How do you grip a protein surface that is part grease and part charge? The site on UPF0145 protein DI628_01160, from Pseudomonadota, mixes phenylalanines and other hydrophobic residues with acidic and basic ones, spread over helices and strands. A binder has to cover the oily parts without stranding a charge away from water.

The target sequence, possibly one domain of the protein: MLMITTNSVEGYRIRKYGPLVASEVVMGTNLFRDFFAKVRDVVGGRSGAFQEALKDARELVLQEMQEQAVAEGCNAVIGIDLDYGEISGGDKTMLLVAAQGTAVFIEPM

The starting nanobody: QVQLVESGGGLVQAGGSLRLSCAASGNISIMYKMGWYRQTPGSQRELVATILIDRKGGAGNTNYVDSVKGRFTISGDNAKNTVYLQMSSLKPEDTAVYYCNLENLIRFPGEDYDYWGQGTQVTVSS

Modelled complex:
Amino acid sequence: MLMITTNSVEGYRIRKYGPLVASEVVMGTNLFRDFFAKVRDVVGGRSGAFQEALKDARELVLQEMQEQAVAEGCNAVIGIDLDYGEISGGDKTMLLVAAQGTAVFIEPM
Amino acid sequence: QVQLVESGGGLVQAGGSLRLSCAASGNISIMYKMGWYRQTPGSQRELVATILIDRKGGAGNTNYVDSVKGRFTISGDNAKNTVYLQMSSLKPEDTAVYYCNLENLIRFPGEDYDYWGQGTQVTVSS
Repeated sequence: MLMITTNSVEGYRIRKYGPLVASEVVMGTNLFRDFFAKVRDVVGGRSGAFQEALKDARELVLQEMQEQAVAEGCNAVIGIDLDYGEISGGDKTMLLVAAQGTAVFIEPM
Repeated sequence: QVQLVESGGGLVQAGGSLRLSCAASGNISIMYKMGWYRQTPGSQRELVATILIDRKGGAGNTNYVDSVKGRFTISGDNAKNTVYLQMSSLKPEDTAVYYCNLENLIRFPGEDYDYWGQGTQVTVSS
């Protein structure tokens, strides 16, 4: 399914506007500390492991949005915005990864 | 949801060896921590060993409680989402129910923080 940040797709028209679709996941910071301290994180490995975790989180939210769009009879999601936020409470910090967009049905012009 | 299935427990004589297995299935993130805990009646669960798993980079850092260092080895098989606890030089004080634990790095809001198996009995006779 086409998942894009723009509000239109060149060469296509929007035949149907579906609803807002959205998803979010949380990432535990204690487990991040364990990954940052492990051998792979010696010189700059922390950025690789952290990037892979962010990519996986991003893929999960986008997949959930795609499932929502399919359930609405749509074939694309446009206007996607990704948000990253820190949530702190007590002695724990978590990273929120969230996305939203508009489900649409598009067809060639 | 994640399900954990332990196996490999049983009765063994002191000085002997056992290999525990824990297979995980369900919504397991790309990065997660698995571990083994043990419990005797009337006591709290005690950490035995943990291993950090990255499905792209393989098994990572391990930790052990002091009483099992040099005798127990935790390892992982990323292809099967399975961890093993190789127990050697077993002592009667190692007798306990051994529980597998898994903690996902990434979860949907409202999902459990971690997951536990049903446990497997290890009995070490003198």

All structures and binding outcomes here are computed, and none has been measured. Numbering runs sequentially along each chain, with no antibody scheme. Mutations are always in the nanobody, and target residues are marked as such. Each mutant is made from the best design so far, the parent, and compared with it. The first parent has no reliably predicted position on the target.

Would Asp54Arg + Glu103Trp make the nanobody bind any differently from the parent?

Result: Yes, more weakly, by prediction. The pair removes acids from the binding loops CDR2 and CDR3. That might seem to suit a site with acids of its own, but neither design docks convincingly, so contacts cannot explain the loss.

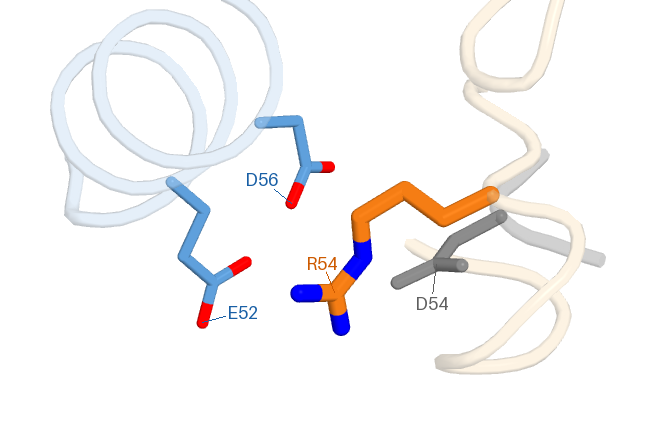
Asp54Arg near target Glu52 and Asp56, with the parent laid onto the mutant's pose; old side chains are gray, new ones orange and target residues blue. In every panel, a dashed line is a polar contact in that particular model; the description keeps to bonds found in a majority of the models.

Would dropping Tyr32Glu + Leu105Met from the panel mean missing a better binder?

Result: No, predicted binding declines. A CDR1 ring becomes an acid and a branched CDR3 side chain becomes a flexible one. Without a dependable pose, neither can be singled out.

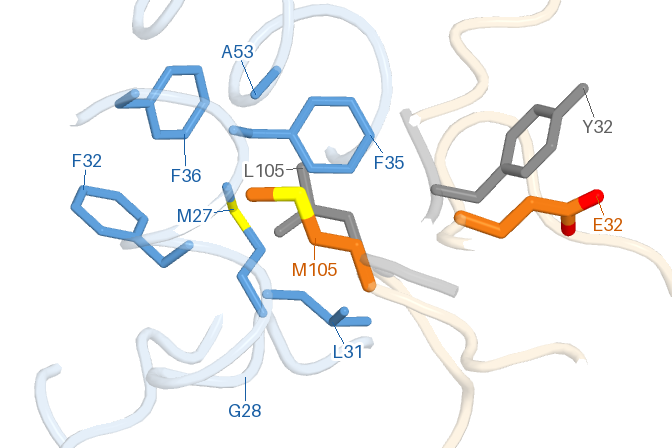
Tyr32Glu + Leu105Met, with target Met27, Leu31, Phe32 and Phe36.

What happens to binding with Asp54Asn?

Result: It is predicted to weaken. This CDR2 swap removes a charge while nearly preserving shape. That hints that the acid is useful, though the placement is too uncertain to say how.

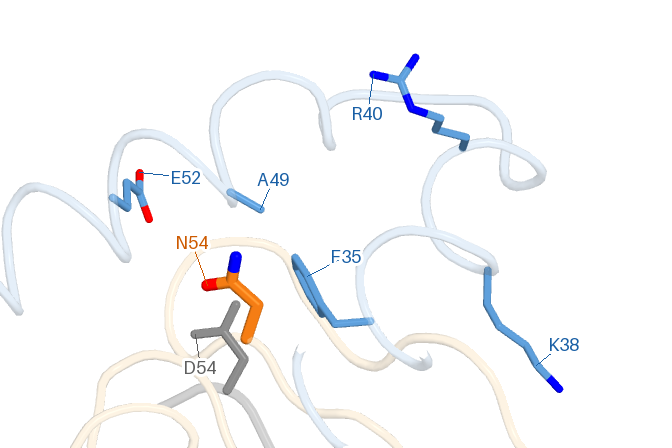
Asp54Asn, with target Phe35, Lys38, Arg40 and Glu52.

Is the Ile53Asp mutant worse at binding than the parent?

Result: Yes, it is modelled as worse. A hydrophobic CDR2 residue becomes charged, which could disturb the loop itself, but there are no trustworthy contacts to check.

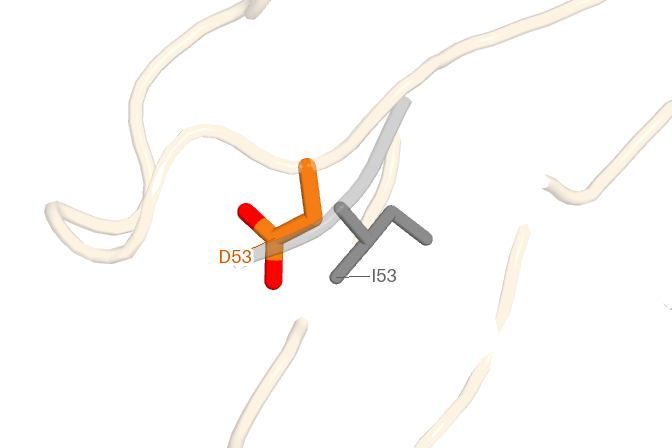
Ile53Asp, with the parent laid onto the mutant's pose and no target residue close enough to draw.

Suppose Leu105Phe + Pro109Lys were present. Would this be a poorer binder?

Result: No, it is expected to be about as good, and the parent stays. The mutant does, however, settle into a credible pose. In CDR3, Phe105 lies against target Met27, Gly28, Leu31, Phe32, Phe36 and Ala53, and makes a backbone hydrogen bond with that glycine. Lys109 touches target Glu24 and bonds to it backbone to backbone. These contacts look sensible, yet bring no predicted gain.

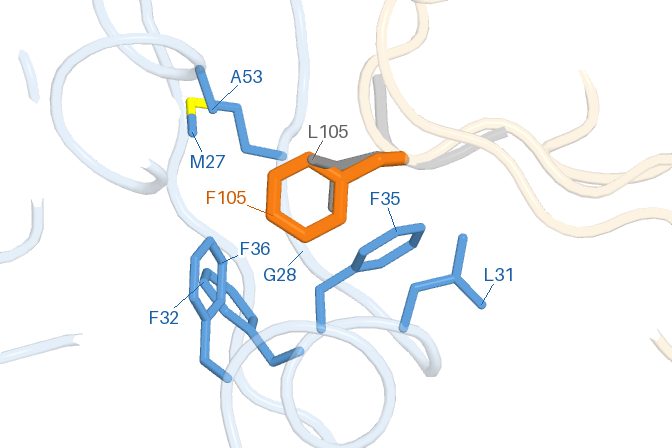
Leu105Phe, with target Met27, Gly28, Leu31, Phe32, Phe36 and Ala53.

Would Ser29Thr + Asp54Ser change how well the nanobody binds?

Result: Yes, the prediction is weaker binding. CDR1 gains a methyl group and CDR2 again loses its acid. This echoes Asp54Asn, though the second mutation and an unresolved pose leave the cause open.

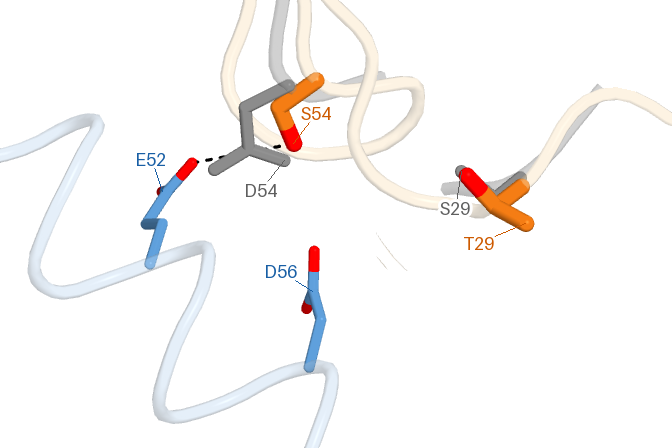
Ser29Thr + Asp54Ser near target Glu52 and Asp56, with the parent laid onto the mutant's pose.

If we skip Lys33Ile + Asp54Leu, do we miss a better binder?

Result: No, computed binding falls. Charges in CDR1 and CDR2 give way to hydrocarbon, and still no clear pose emerges. Extra grease is evidently not enough, even against an oily site.

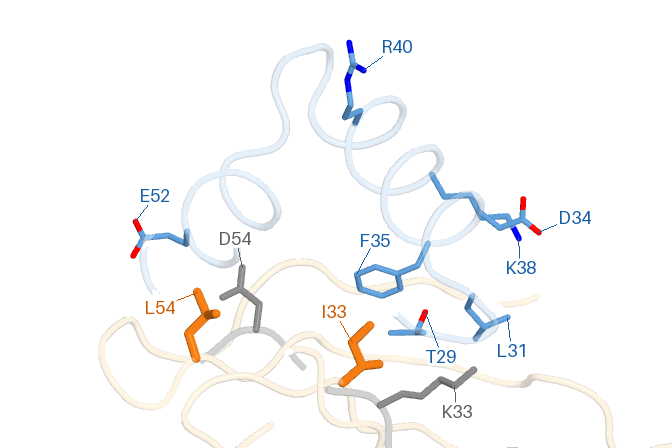
Lys33Ile + Asp54Leu, with target Leu31, Asp34, Phe35 and Glu52.

What does Ile106Val do to binding?

Result: Very little, according to the prediction, so the parent stays. Valine keeps this CDR3 position branched and hydrophobic with one carbon fewer. Both poses are uncertain, which makes this thin evidence of tolerance.

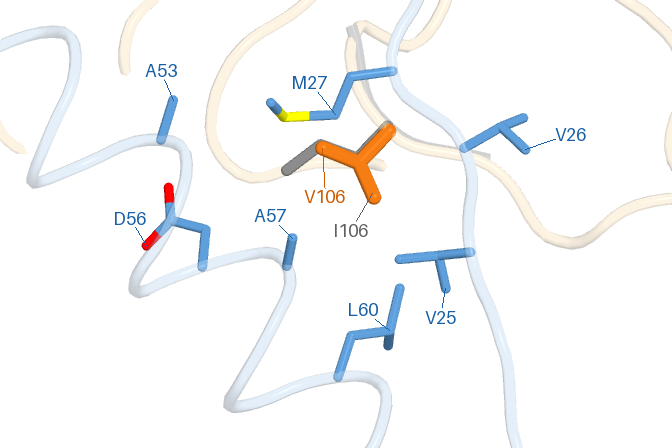
Ile106Val, with target Val25, Met27, Asp56 and Ala57.

Does Glu103Asp + Phe108Glu bind worse than the parent?

Result: Yes, it is predicted to. CDR3 has one acid shortened and gains another in place of a ring. Losing hydrophobic surface is a plausible cost, but no reliable contacts confirm it.

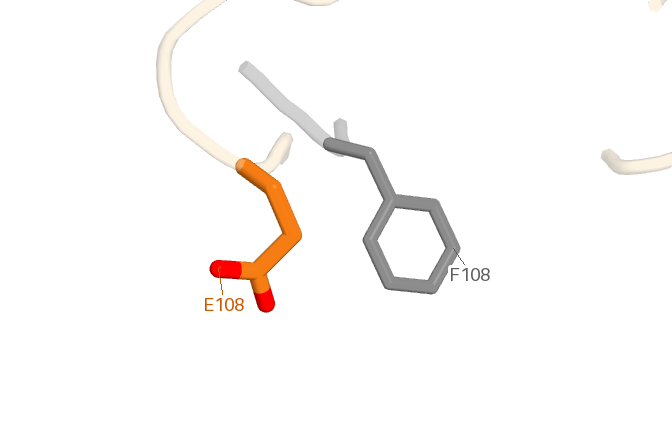
Phe108Glu, with the parent laid onto the mutant's pose and no target residue within drawing range.

Suppose we make Ser29Asp + Leu52Phe. Would binding suffer?

Result: Yes, the model gives a poorer binder. CDR1 picks up a negative charge and CDR2 a bulkier side chain. The docking remains doubtful, so either could be responsible.

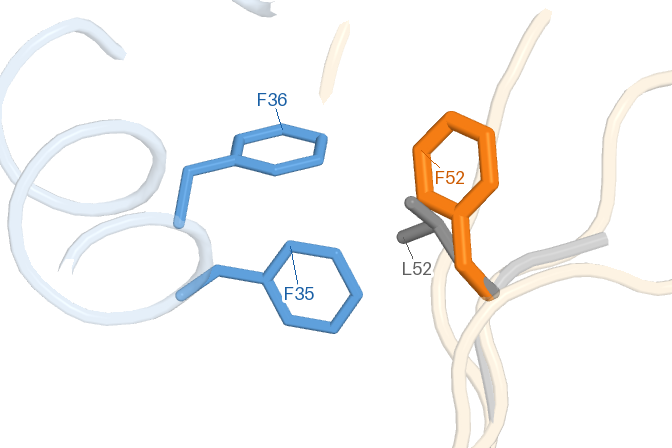
Leu52Phe near target Phe35 and Phe36, with the parent laid onto the mutant's pose.

Would Ile106Ser + Tyr113Asn bind any differently from the parent?

Result: Yes, it is expected to bind more weakly. Two large CDR3 side chains become small and polar, presumably leaving less to bury, though there is no firm pose to show it.

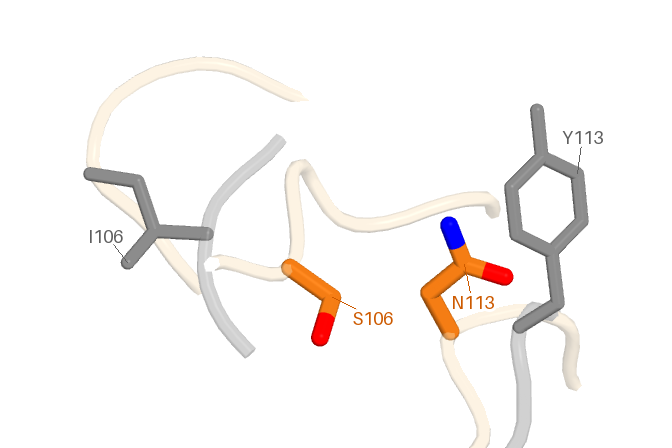
Ile106Ser + Tyr113Asn, with the parent laid onto the mutant's pose and no target residue near enough to show.

Would leaving out Asn104Leu + Tyr113Ser cost us a better binder?

Result: No, predicted binding is about the same, and the parent is kept. CDR3 gains a hydrophobic side chain and loses a ring. With neither design securely placed, the changes may be harmless or may cancel.

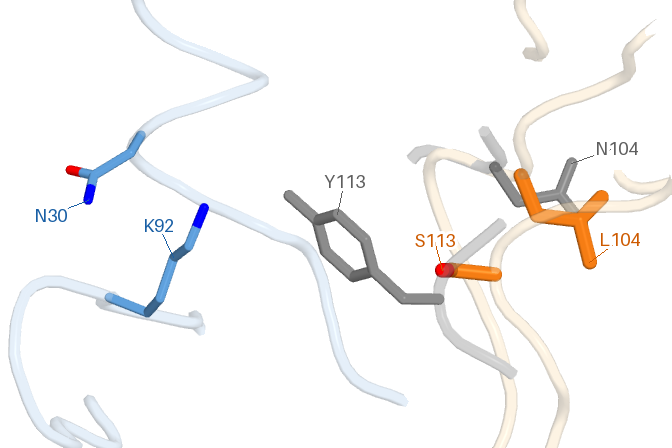
Asn104Leu + Tyr113Ser, with target Asn30 and Lys92.

What happens to binding if we go with Met31Lys?

Result: It is predicted to improve, and this mutant becomes the parent. The nanobody now has a well-defined pose. In CDR1, Lys31 rests against target Phe35 and Ala49 and forms a salt bridge with target Glu52. Lysine's hydrocarbon stem and charged tip seem well matched to a spot where oily and acidic residues meet, and may help fix the orientation.

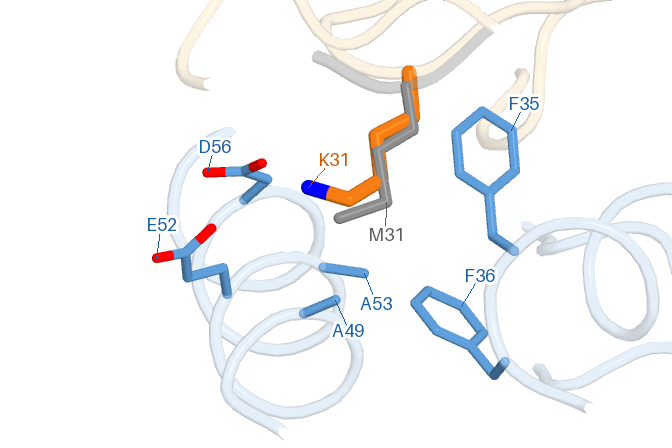
Met31Lys, with target Phe35, Ala49, Glu52 and Asp56.

Is Lys31Arg + Lys33Leu worse at binding than the parent?

Result: Yes, worse by prediction, and the pose becomes uncertain again. In the parent, Lys31 pairs with target Glu52, while Lys33 touches target Leu31 and pairs with target Asp34. Arginine keeps a positive charge in a different shape, and leucine cannot form a salt bridge at all. Either change could unsettle CDR1.

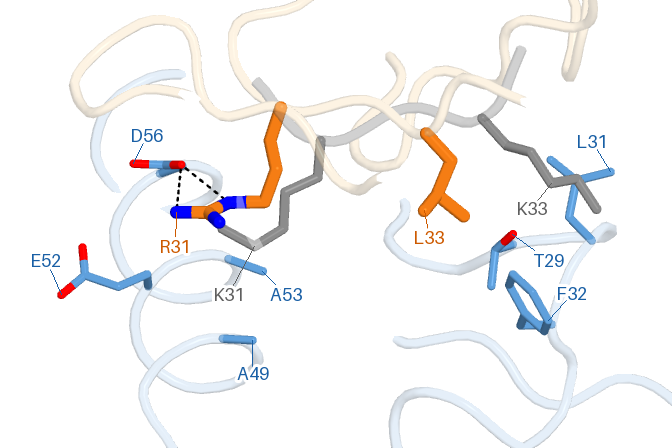
Lys31Arg + Lys33Leu, with target Leu31, Phe32, Glu52 and Asp56.

Suppose Ile30Arg were present. Would the nanobody be a poorer binder?

Result: Yes, a poorer one in the model. Ile30, in CDR1, leans on target Asp56, so arginine might look like a natural partner. Instead the mutant has no convincing pose. Perhaps the spot needs a compact side chain, since a nearby acid only helps if the geometry permits pairing.

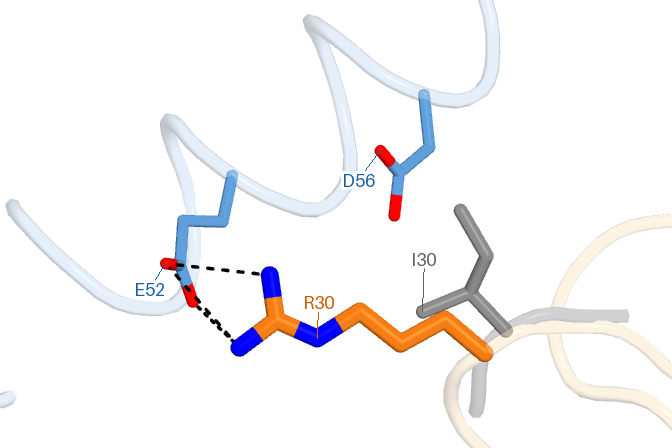
Ile30Arg, with target Glu52 and Asp56.

Would Leu52Gly + Arg107Tyr shift binding relative to the parent?

Result: Yes, predicted binding is far stronger, and both mutations carry forward. In CDR2, Leu52 sat against target Asp34 and Phe35, whereas Gly52 only grazes target Phe35 and Phe36. In CDR3, Tyr107 keeps the backbone hydrogen bond and the packing that arginine had with target Val26.

The neighbours rearrange. The nanobody's Lys33 and Thr50 now meet target Phe35, and framework Asn61 bonds to the backbone of target Asp34. Meanwhile, Lys31 leaves target Phe35 and Lys33 loses its salt bridge. Removing the leucine may make room for the target's ring, and tyrosine may suit a valine neighbour better than a charge does, but the two effects cannot be separated.

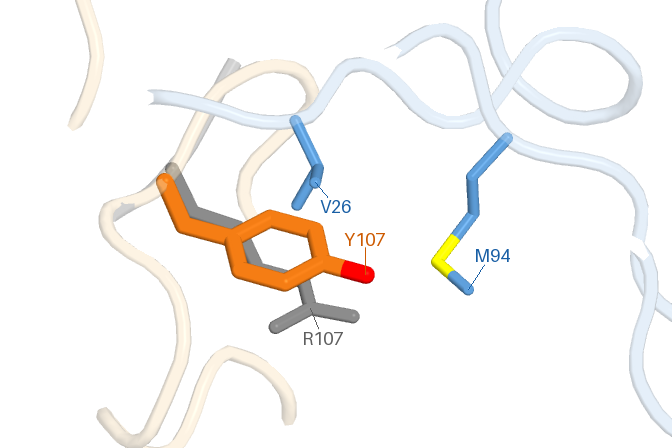
Arg107Tyr, with target Val26 and Met94.

Would passing over Thr50Ala + Pro109Val mean missing a better binder?

Result: Yes, it is computed to bind better, and it becomes the parent. In CDR2, the smaller Ala50 still touches target Phe35, and framework Asn63 now joins it. In CDR3, Val109 keeps proline's contacts with target Glu24 and Val25 and adds a backbone hydrogen bond to the glutamate.

Proline has no backbone NH to donate, so replacing it plausibly extends the pairing with the target's strand. But Lys109 bonded to the same residue in an earlier pair with no net gain, so the bond alone cannot take the credit.

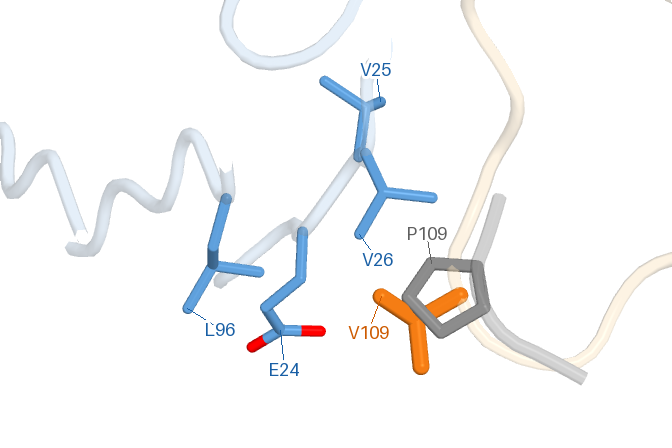
Pro109Val, with target Glu24, Val25, Val26 and Leu96.

What happens to binding with Lys31Met?

Result: Predicted binding is roughly unchanged, so the parent keeps its lysine. Lys31 touches target Phe36 and forms salt bridges with target Glu52 and Asp56. Methionine trades those bridges for packing against target Phe32, Phe36 and Ala53.

The nanobody's Asp54 also moves clear of the like-charged target Glu52, Leu105 loses target Phe36, and Ile106 shifts from target Asp56 to Ala53. Gains and losses appear to balance. The lysine that helped a poorly placed nanobody seems optional once the rest of the interface holds.

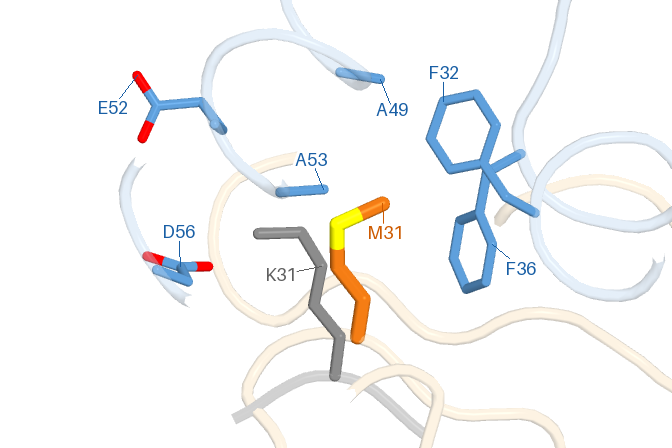
Lys31Met, with target Phe32, Phe36, Glu52, Ala53 and Asp56.

Is Tyr32His + Tyr113Phe a worse binder than the parent?

Result: Yes, it is predicted to be far worse, and no dependable pose survives. Tyr32, in CDR1, only brushes target Phe36, while Tyr113, in CDR3, hydrogen bonds to target Lys92. Phenylalanine lacks the hydroxyl that presumably makes this bond, and histidine might alter the shape of CDR1. Such modest contacts do not fully explain so large a drop, and neither mutation is tested alone.

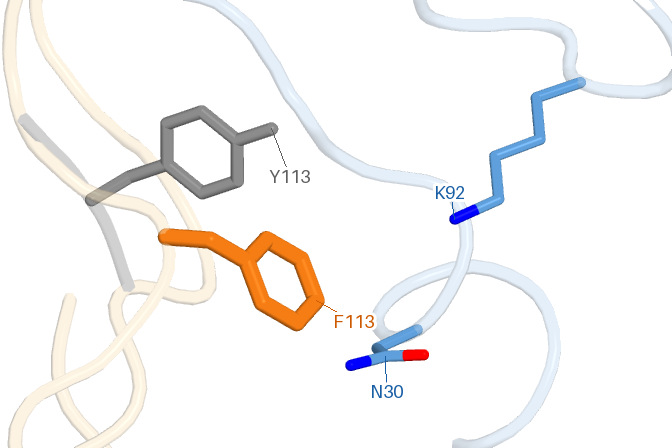
Tyr113Phe, with target Asn30 and Lys92.

The best design overall carries Met31Lys + Thr50Ala + Leu52Gly + Arg107Tyr + Pro109Val. It has a confidently modelled interface and is predicted to bind far better than the start.

Its sequence: QVQLVESGGGLVQAGGSLRLSCAASGNISIKYKMGWYRQTPGSQRELVAAIGIDRKGGAGNTNYVDSVKGRFTISGDNAKNTVYLQMSSLKPEDTAVYYCNLENLIYFVGEDYDYWGQGTQVTVSS

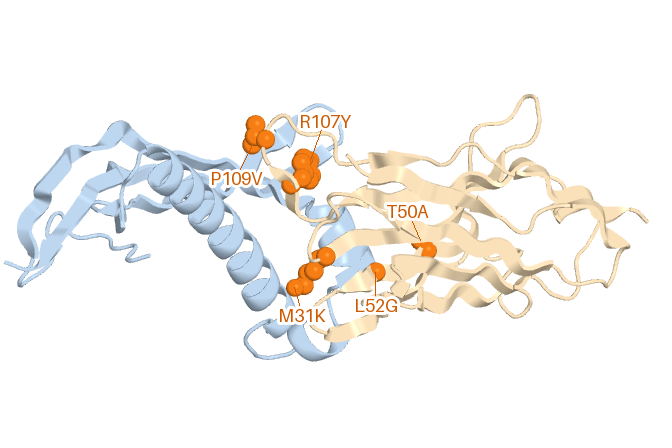
The final complex, with the target pale blue, the nanobody pale orange and the side chains that differ from the start as orange spheres.

So what does this target want? The predictions favor a hydrophobic CDR3 laid along the target's strand, with nanobody positions 105, 107 and 109 making backbone hydrogen bonds to target Gly28, Val26 and Glu24. Their side chains and those of their neighbours cover the oily surface. Leu105 meets target Met27, Leu31, Phe32 and Phe36, Ile106 meets target Val25, Met27 and Ala57, and Phe108 reaches target Val25 and Leu60.

They also favor room for target Phe35, with small residues at nanobody positions 50 and 52 and with Lys33, Asn61 and Asn63 around the ring, although the small residues are only tested in pairs with other changes. Near target Glu52 and Asp56, the nanobody's Lys31 supplies salt bridges, and its Lys56 adds another to the aspartate. Methionine does about as well at position 31 in the finished interface.

The predictions argue against arginine at nanobody position 30, aspartate at 53 and replacing Tyr32 and Tyr113 together. More tentatively, they discourage polar substitutions at 106 and 108. Even the nanobody's Asp54, awkwardly close to target Glu52, calls for caution: every mutant that replaces it is predicted to bind worse, though all come from a parent with no settled pose.